# Substitutions in a minibinder against a MarR family regulator

The binder covers a mostly helical surface of a bacterial MarR family transcriptional regulator, along with neighbouring loops and the start of the chain. The binder itself has 64 residues in three helices. Every structure and outcome here is computed, and none comes from a binding experiment.

Target sequence: MKSQDIVLLFKMLSLQEAGVSTQTTPVPGAEHYTLRALSASLGLSKSEISNSLARCRDAGLLMDDFESNRPEVNRRALFHIAEHALKYFFPVKAGAIVRGIPTAFSAPALSKSLKSAGELLHVWPDPAGTTRGQAIEPLYKTVPFAVQQDSTLYHYLALVDAIRVGGPRETSVAVTLLKSAMGLG

Starting binder: DDDDAAFASLEDLTNEELDQLIRIFLALAEGLAEDDDGDPDRPNRMRKMRKAIRRARRIIRARQ

In silico complex, binder last:
Amino acid sequence: MKSQDIVLLFKMLSLQEAGVSTQTTPVPGAEHYTLRALSASLGLSKSEISNSLARCRDAGLLMDDFESNRPEVNRRALFHIAEHALKYFFPVKAGAIVRGIPTAFSAPALSKSLKSAGELLHVWPDPAGTTRGQAIEPLYKTVPFAVQQDSTLYHYLALVDAIRVGGPRETSVAVTLLKSAMGLG
Amino acid sequence: DDDDAAFASLEDLTNEELDQLIRIFLALAEGLAEDDDGDPDRPNRMRKMRKAIRRARRIIRARQ
Repeated sequence: MKSQDIVLLFKMLSLQEAGVSTQTTPVPGAEHYTLRALSASLGLSKSEISNSLARCRDAGLLMDDFESNRPEVNRRALFHIAEHALKYFFPVKAGAIVRGIPTAFSAPALSKSLKSAGELLHVWPDPAGTTRGQAIEPLYKTVPFAVQQDSTLYHYLALVDAIRVGGPRETSVAVTLLKSAMGLG
Repeated sequence: DDDDAAFASLEDLTNEELDQLIRIFLALAEGLAEDDDGDPDRPNRMRKMRKAIRRARRIIRARQ
């Protein structure tokens, strides 16, 4: 498994949340799960999406739901990866102050969840970004592109970065918020 | 040891959940071993990954 596989799993989860919550419009089904659609959404080649899907299925993180005939994410297992694995497999340190896109607790959906006076912001480096903050290396290079097209994915991956870069307090808060966002309690 | 505190929450997982997490850790370690990203911290990341796997296996063994 690779870091882009974790990004793909959170993308699959964001699609499942969109499909479950829609009551009045037809839920776009299979067209969002095609190699073409995922490739466009994540900025990965169709070949890499296909390889990533295969790795996720082999690991038991992605399975077919017989009733919907759509892939379904093992939410509990993905949460355990985020809680127990990310700091050790994909550590990150906050870098120099640059322009970028807010991540971790600097992300718009999280900016009121945990803020201290005088705390520097965290950003994915991006010369077109309007926020100055400490550079955070994204979990995968296409994350800043992918999250700007999917606010639910942005919420997940900002929490993932809060876990990756956070101290004990920030990590504990981010884990609690991620568990709730993933529909696990 | 900071790693010991970080792994304390693994004790809350069932043996089935720990077994799945060990398979995932091994798959992540394999993926990092295959990628040539030039990361100078790669040996340290691999060592931490092996430590996480050993801790999870130790928890399962202690319950037997």

Substitutions are always in the binder, and target residues are labelled as such.

## 1. Leu13Met and Phe25Val

Leu13, in a loop, touches target His80, while Phe25 in helix 2 meets target Ala85 and Phe89. What happens with methionine and a smaller valine?

Result: Predicted binding is improved, and this mutant becomes the working design. Met13 keeps target His80, Val25 keeps only target Phe89, and binder Glu17 gains a salt bridge to target Arg76. The smaller side chain may let helix 2 settle differently, though neither substitution is tested alone.

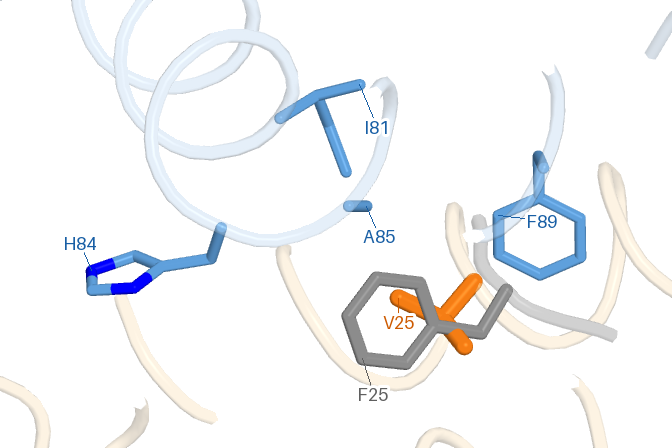
Phe25Val (old side chain gray, new orange) beside target Ile81, His84, Ala85 and Phe89 (blue). In every panel, a dashed line is a polar contact in that particular model; the text follows the consensus of the predictions, so the two can differ.

## 2. Glu17Leu and Ile24Arg

Glu17 pairs with target Arg76 and touches target His80; Ile24 rests on target Leu61 and Ile81. What if one loses a charge and the other gains one?

Result: Predicted binding is greatly reduced, and no reliable pose emerges. Losing the salt bridge and pushing arginine into a hydrophobic patch could both contribute.

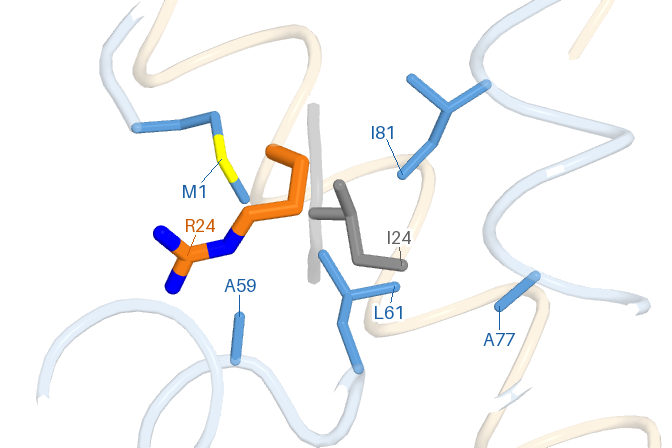
Ile24Arg near target Leu61, Ala77 and Ile81.

## 3. Ile24Val and Lys48Tyr

Ile24 contacts target Leu61 and Ile81, and Lys48 in helix 3 lies against target Tyr88. How do valine and tyrosine fare?

Result: This better predicted binder becomes the working design. Both positions keep their partners, and binder Arg23 gains a hydrogen bond to the backbone of target Ala59. Valine may allow a closer approach, or tyrosine may offer its aromatic neighbour a broader face.

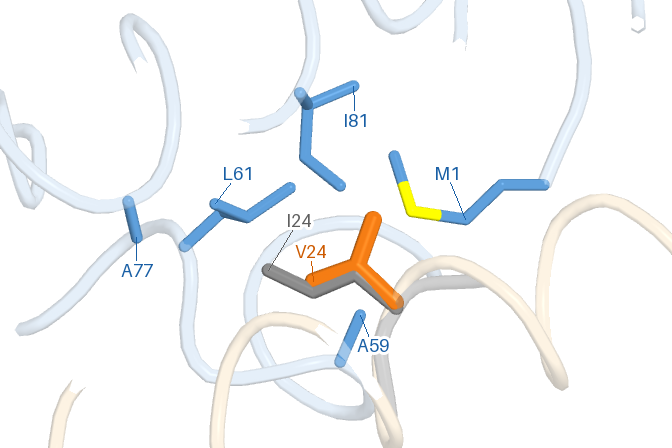
Ile24Val near target Ala59, Leu61 and Ile81.

## 4. Glu17Gln and Gln20Val

Glu17 bridges to target Arg76, while Gln20 hydrogen-bonds to the backbone of target Ala59. What follows from a neutral amide and a nonpolar side chain?

Result: The mutant is a far poorer predicted binder and cannot be placed with confidence. Glutamine cannot form the salt bridge, nor valine a side-chain hydrogen bond, so this end of helix 2 probably loses its anchoring.

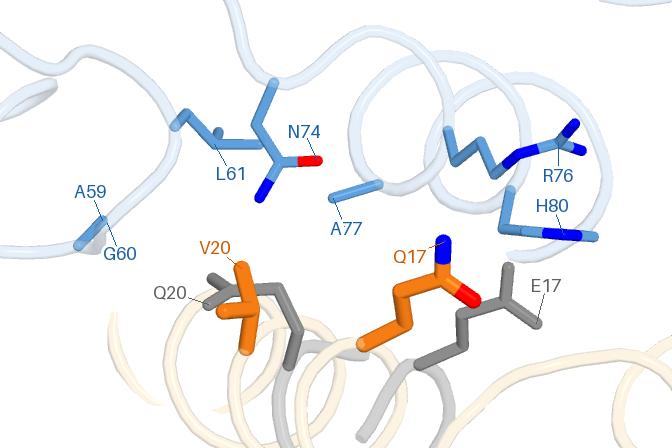
Gln20Val and Glu17Gln with target Ala59, Gly60, Arg76 and His80.

## 5. Arg23Lys and Leu32Ile

Arg23 hydrogen-bonds to the backbone of target Asp58 and Ala59, and Leu32 touches target Phe89. What do two conservative substitutions do?

Result: They are expected to reduce affinity. Ile32 adds target Phe90, but Lys23 loses the hydrogen bond to target Ala59. Arginine's broad guanidinium group may span neighbouring carbonyls better than lysine's single amine.

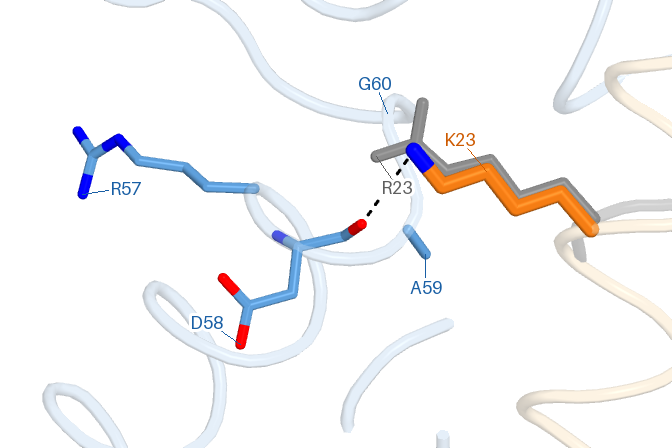
Arg23Lys beside target Asp58 and Ala59.

## 6. Gln20His and Met49Asp

Gln20 bonds to the backbone of target Ala59; Met49 in helix 3 sits among target Ala85, Tyr88 and Phe89. How do histidine and aspartate compare?

Result: Predicted binding is sharply reduced. His20 bonds to the backbone of target Ala59 and Gly60, but Asp49 finds no lasting partner. A short, charged side chain facing a hydrophobic patch seems the likelier cause.

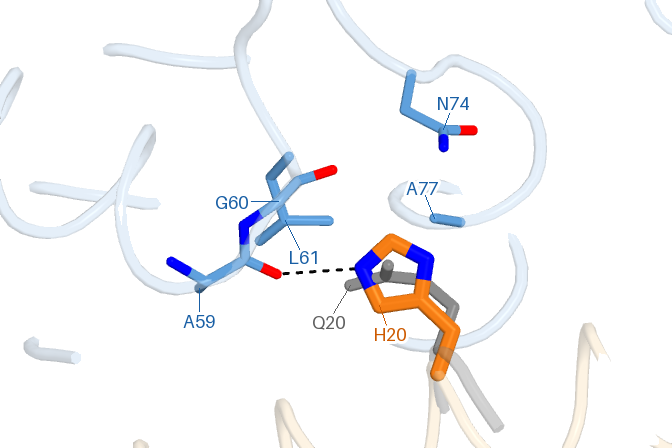
Gln20His near target Ala59, Gly60 and Ala77.

## 7. Leu28Tyr and Gly31Trp

In helix 2, Leu28 nestles against target Met1, Phe89 and Phe90, while Gly31 only grazes target Met1. What is the effect of two large aromatics?

Result: This is a much poorer predicted binder, with no dependable pose. Crowding is plausible, but there are no contacts to confirm it.

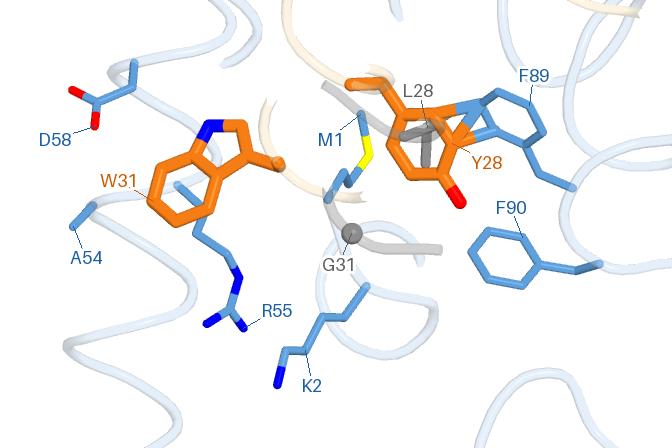
Leu28Tyr and Gly31Trp with target Met1, Lys2, Phe89 and Phe90.

## 8. Glu17Phe and Arg45Met

Glu17 pairs with target Arg76. Arg45 in helix 3 bonds to the backbone of target Tyr88 and touches target Pro91. What if both become hydrophobic?

Result: Predicted binding is greatly reduced, leaving the binder's placement uncertain. Neither new side chain can make the old polar interaction, which may explain the loss.

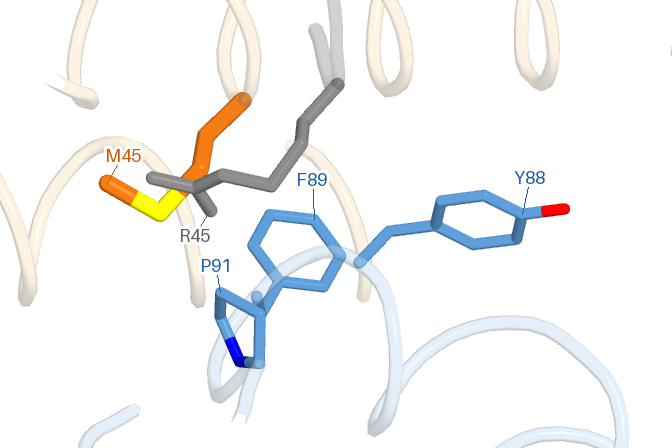
Arg45Met near target Tyr88, Phe89 and Pro91.

## 9. Glu17Trp and Leu28Gln

Glu17 offsets the charge of target Arg76, and Leu28 meets target Met1, Phe89 and Phe90. How do a bulky ring and a polar amide perform?

Result: The pair is expected to reduce affinity severely, and no trustworthy pose is found. Tryptophan cannot supply the charge, and glutamine probably suits its oily surroundings poorly.

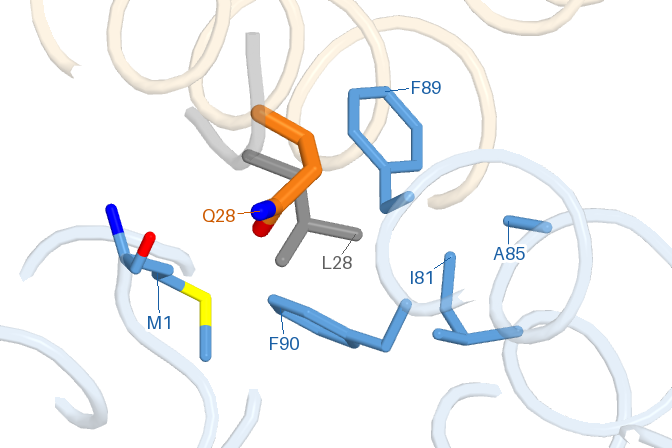
Leu28Gln, laid onto the working design's pose, with target Met1, Phe89 and Phe90.

## 10. Ser9Leu and Glu34Trp

Ser9 in helix 1 hydrogen-bonds to target His84, and Glu34 just brushes target Lys2. What do larger hydrophobic residues bring?

Result: They give a far poorer predicted binder. Leu9 only skims target Glu83 and His84, and Trp34 holds no stable contact. The lost hydrogen bond hardly explains so large a drop.

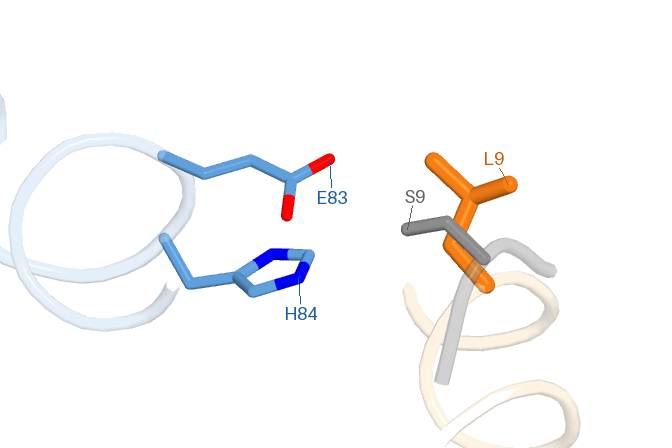
Ser9Leu beside target Glu83 and His84.

## 11. Ala27Asp and Tyr48Glu

Ala27 shares a backbone-to-backbone hydrogen bond with target Met1, and Tyr48 leans on target Tyr88. What happens when both turn acidic?

Result: Predicted binding is much reduced. Both retain their partners, but binder Arg23 loses its hold on target Asp58 and Ala59. Asp27, one turn away, might divert that arginine, while Glu48 offers less packing surface.

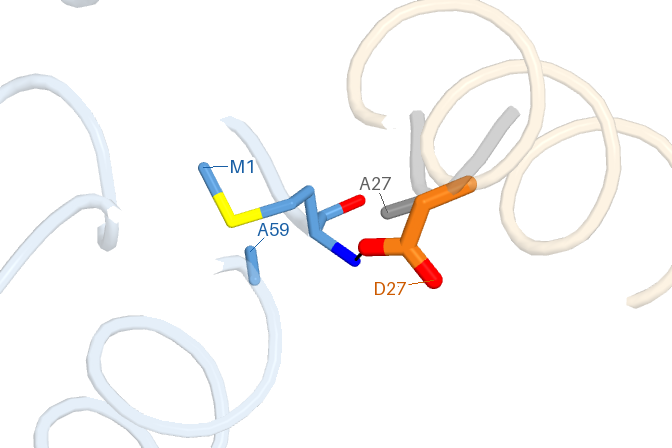
Ala27Asp with target Met1 and Ala59.

## 12. Leu21Gly and Ala27Ser

Leu21 in helix 2 covers target His80 and Ile81, and Ala27 adjoins target Met1. What comes of removing one side chain and adding a hydroxyl to the other?

Result: Predicted binding is essentially unchanged, so the working design stays. Gly21 scarcely reaches target Ile81, while Ser27 adds a hydrogen bond to the backbone of target Met1. Loss and gain may cancel.

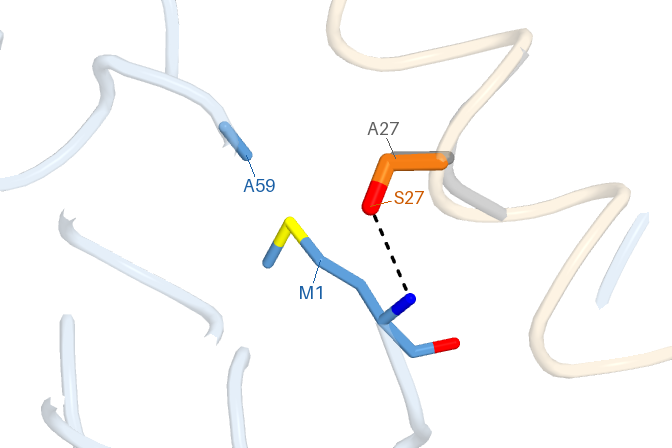
Ala27Ser with target Met1 and Ala59.

## 13. Leu10Phe and Leu21Phe

Leu10 in helix 1 touches target His84, and Leu21 touches target His80 and Ile81. How does phenylalanine fare at both?

Result: The pair is expected to enhance affinity and joins the working design. Phe10 keeps target His84, and Phe21 spans target His80, Ile81 and His84. The rings probably cover the histidines more fully, though their separate shares are unknown.

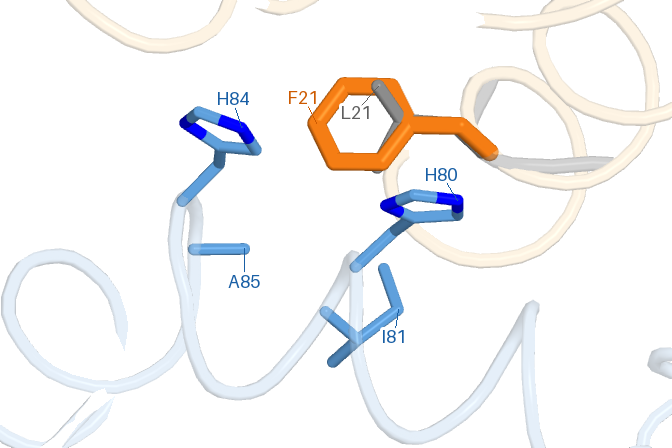
Leu21Phe against target His80, Ile81, His84 and Ala85.

## 14. Ser9Gly and Arg45Ala

Ser9 hydrogen-bonds to target His84, and Arg45 to the backbone of target Tyr88. What does trimming both do?

Result: Predicted binding is about the same, and the mutant is not kept. Both bonds vanish, but Ala45 touches target Phe89, and binder Tyr48 bonds to the backbone of target His84. The old bonds appear dispensable or replaceable.

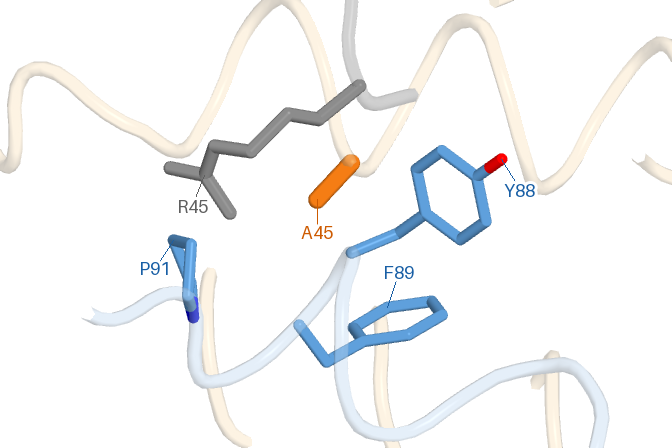
Arg45Ala near target Tyr88, Phe89 and Pro91.

## 15. Phe10Val and Arg45Phe

Phe10 rests on target His84, while Arg45 reaches target Tyr88 and Pro91. What if the first loses a ring and the second gains one?

Result: The mutant is a poorer predicted binder. Val10 still touches target His84, and Phe45 meets target Phe89, which binder Ala29 and Met46 no longer contact. Those two losses also accompany Ala45, so the smaller Val10 or the bulk of Phe45 may matter more.

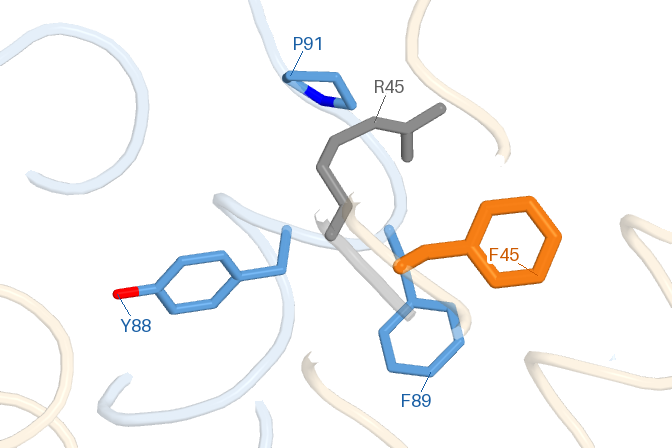
Arg45Phe near target Tyr88, Phe89 and Pro91.

## 16. Val25Phe and Leu28Phe

Val25 and Leu28 both touch target Phe89, and Leu28 also meets target Met1 and Phe90. What do two more rings do here?

Result: Predicted binding is greatly reduced. Phe25 adds target Ala85 and Phe28 adds target Ile6 and Ile81, yet binder Met46 loses target Phe89, and binder Met49 loses target Ala85 and Tyr88. The extra bulk may displace helix 3.

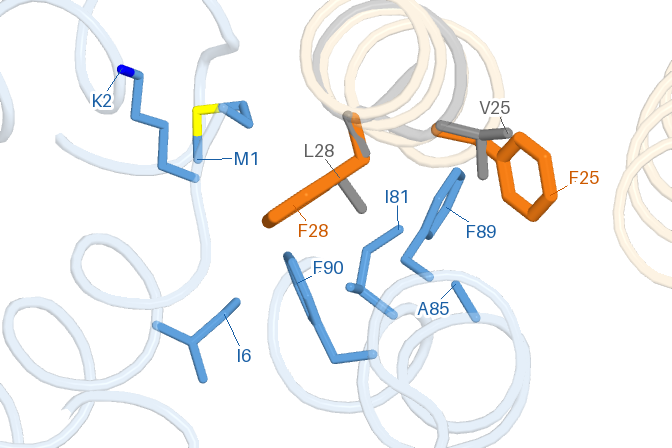
Leu28Phe and Val25Phe among target Met1, Ile6, Ile81, Ala85, Phe89 and Phe90.

## The final design

Mutant 13 is the best overall and a far better predicted binder than the start. It carries Leu10Phe, Leu13Met, Leu21Phe, Ile24Val, Phe25Val and Lys48Tyr, and its interface is modelled with confidence.

Final binder: DDDDAAFASFEDMTNEELDQFIRVVLALAEGLAEDDDGDPDRPNRMRYMRKAIRRARRIIRARQ

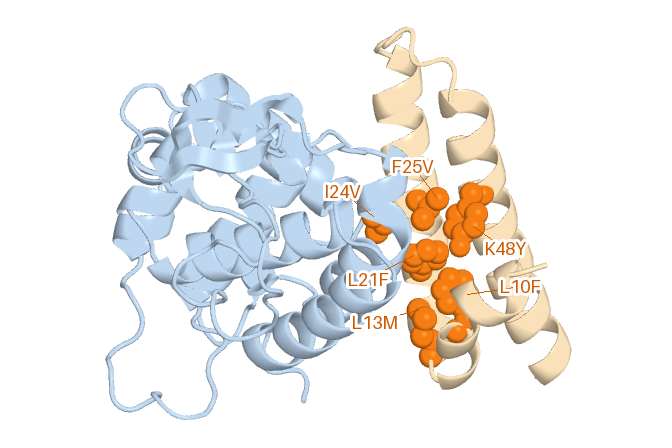
The final complex, with the target pale blue, the binder pale orange and the substituted side chains as orange spheres.

## What this target wants

The predictions favor modest aliphatic side chains in the middle of binder helix 2: Val24 against target Leu61 and Ile81, and Val25 and Leu28 against target Phe89, joined by Met49 from helix 3. They favor aromatics around this core, with binder Phe10 and Phe21 on the target histidines and binder Tyr48 on target Tyr88.

The favored polar contacts are binder Glu17 with target Arg76, and binder Gln20, Arg23 and Ala27 with the target backbone. Every mutant lacking Glu17 loses a reliable pose, whereas binder Ser9 and Arg45 can shrink together at little predicted cost.

The predictions argue against charge at binder positions 24 and 49, acids at 27 and 48, rings at 25, 28 and 31, and a polar residue at 28. Because substitutions come in pairs, each single-position preference remains an inference.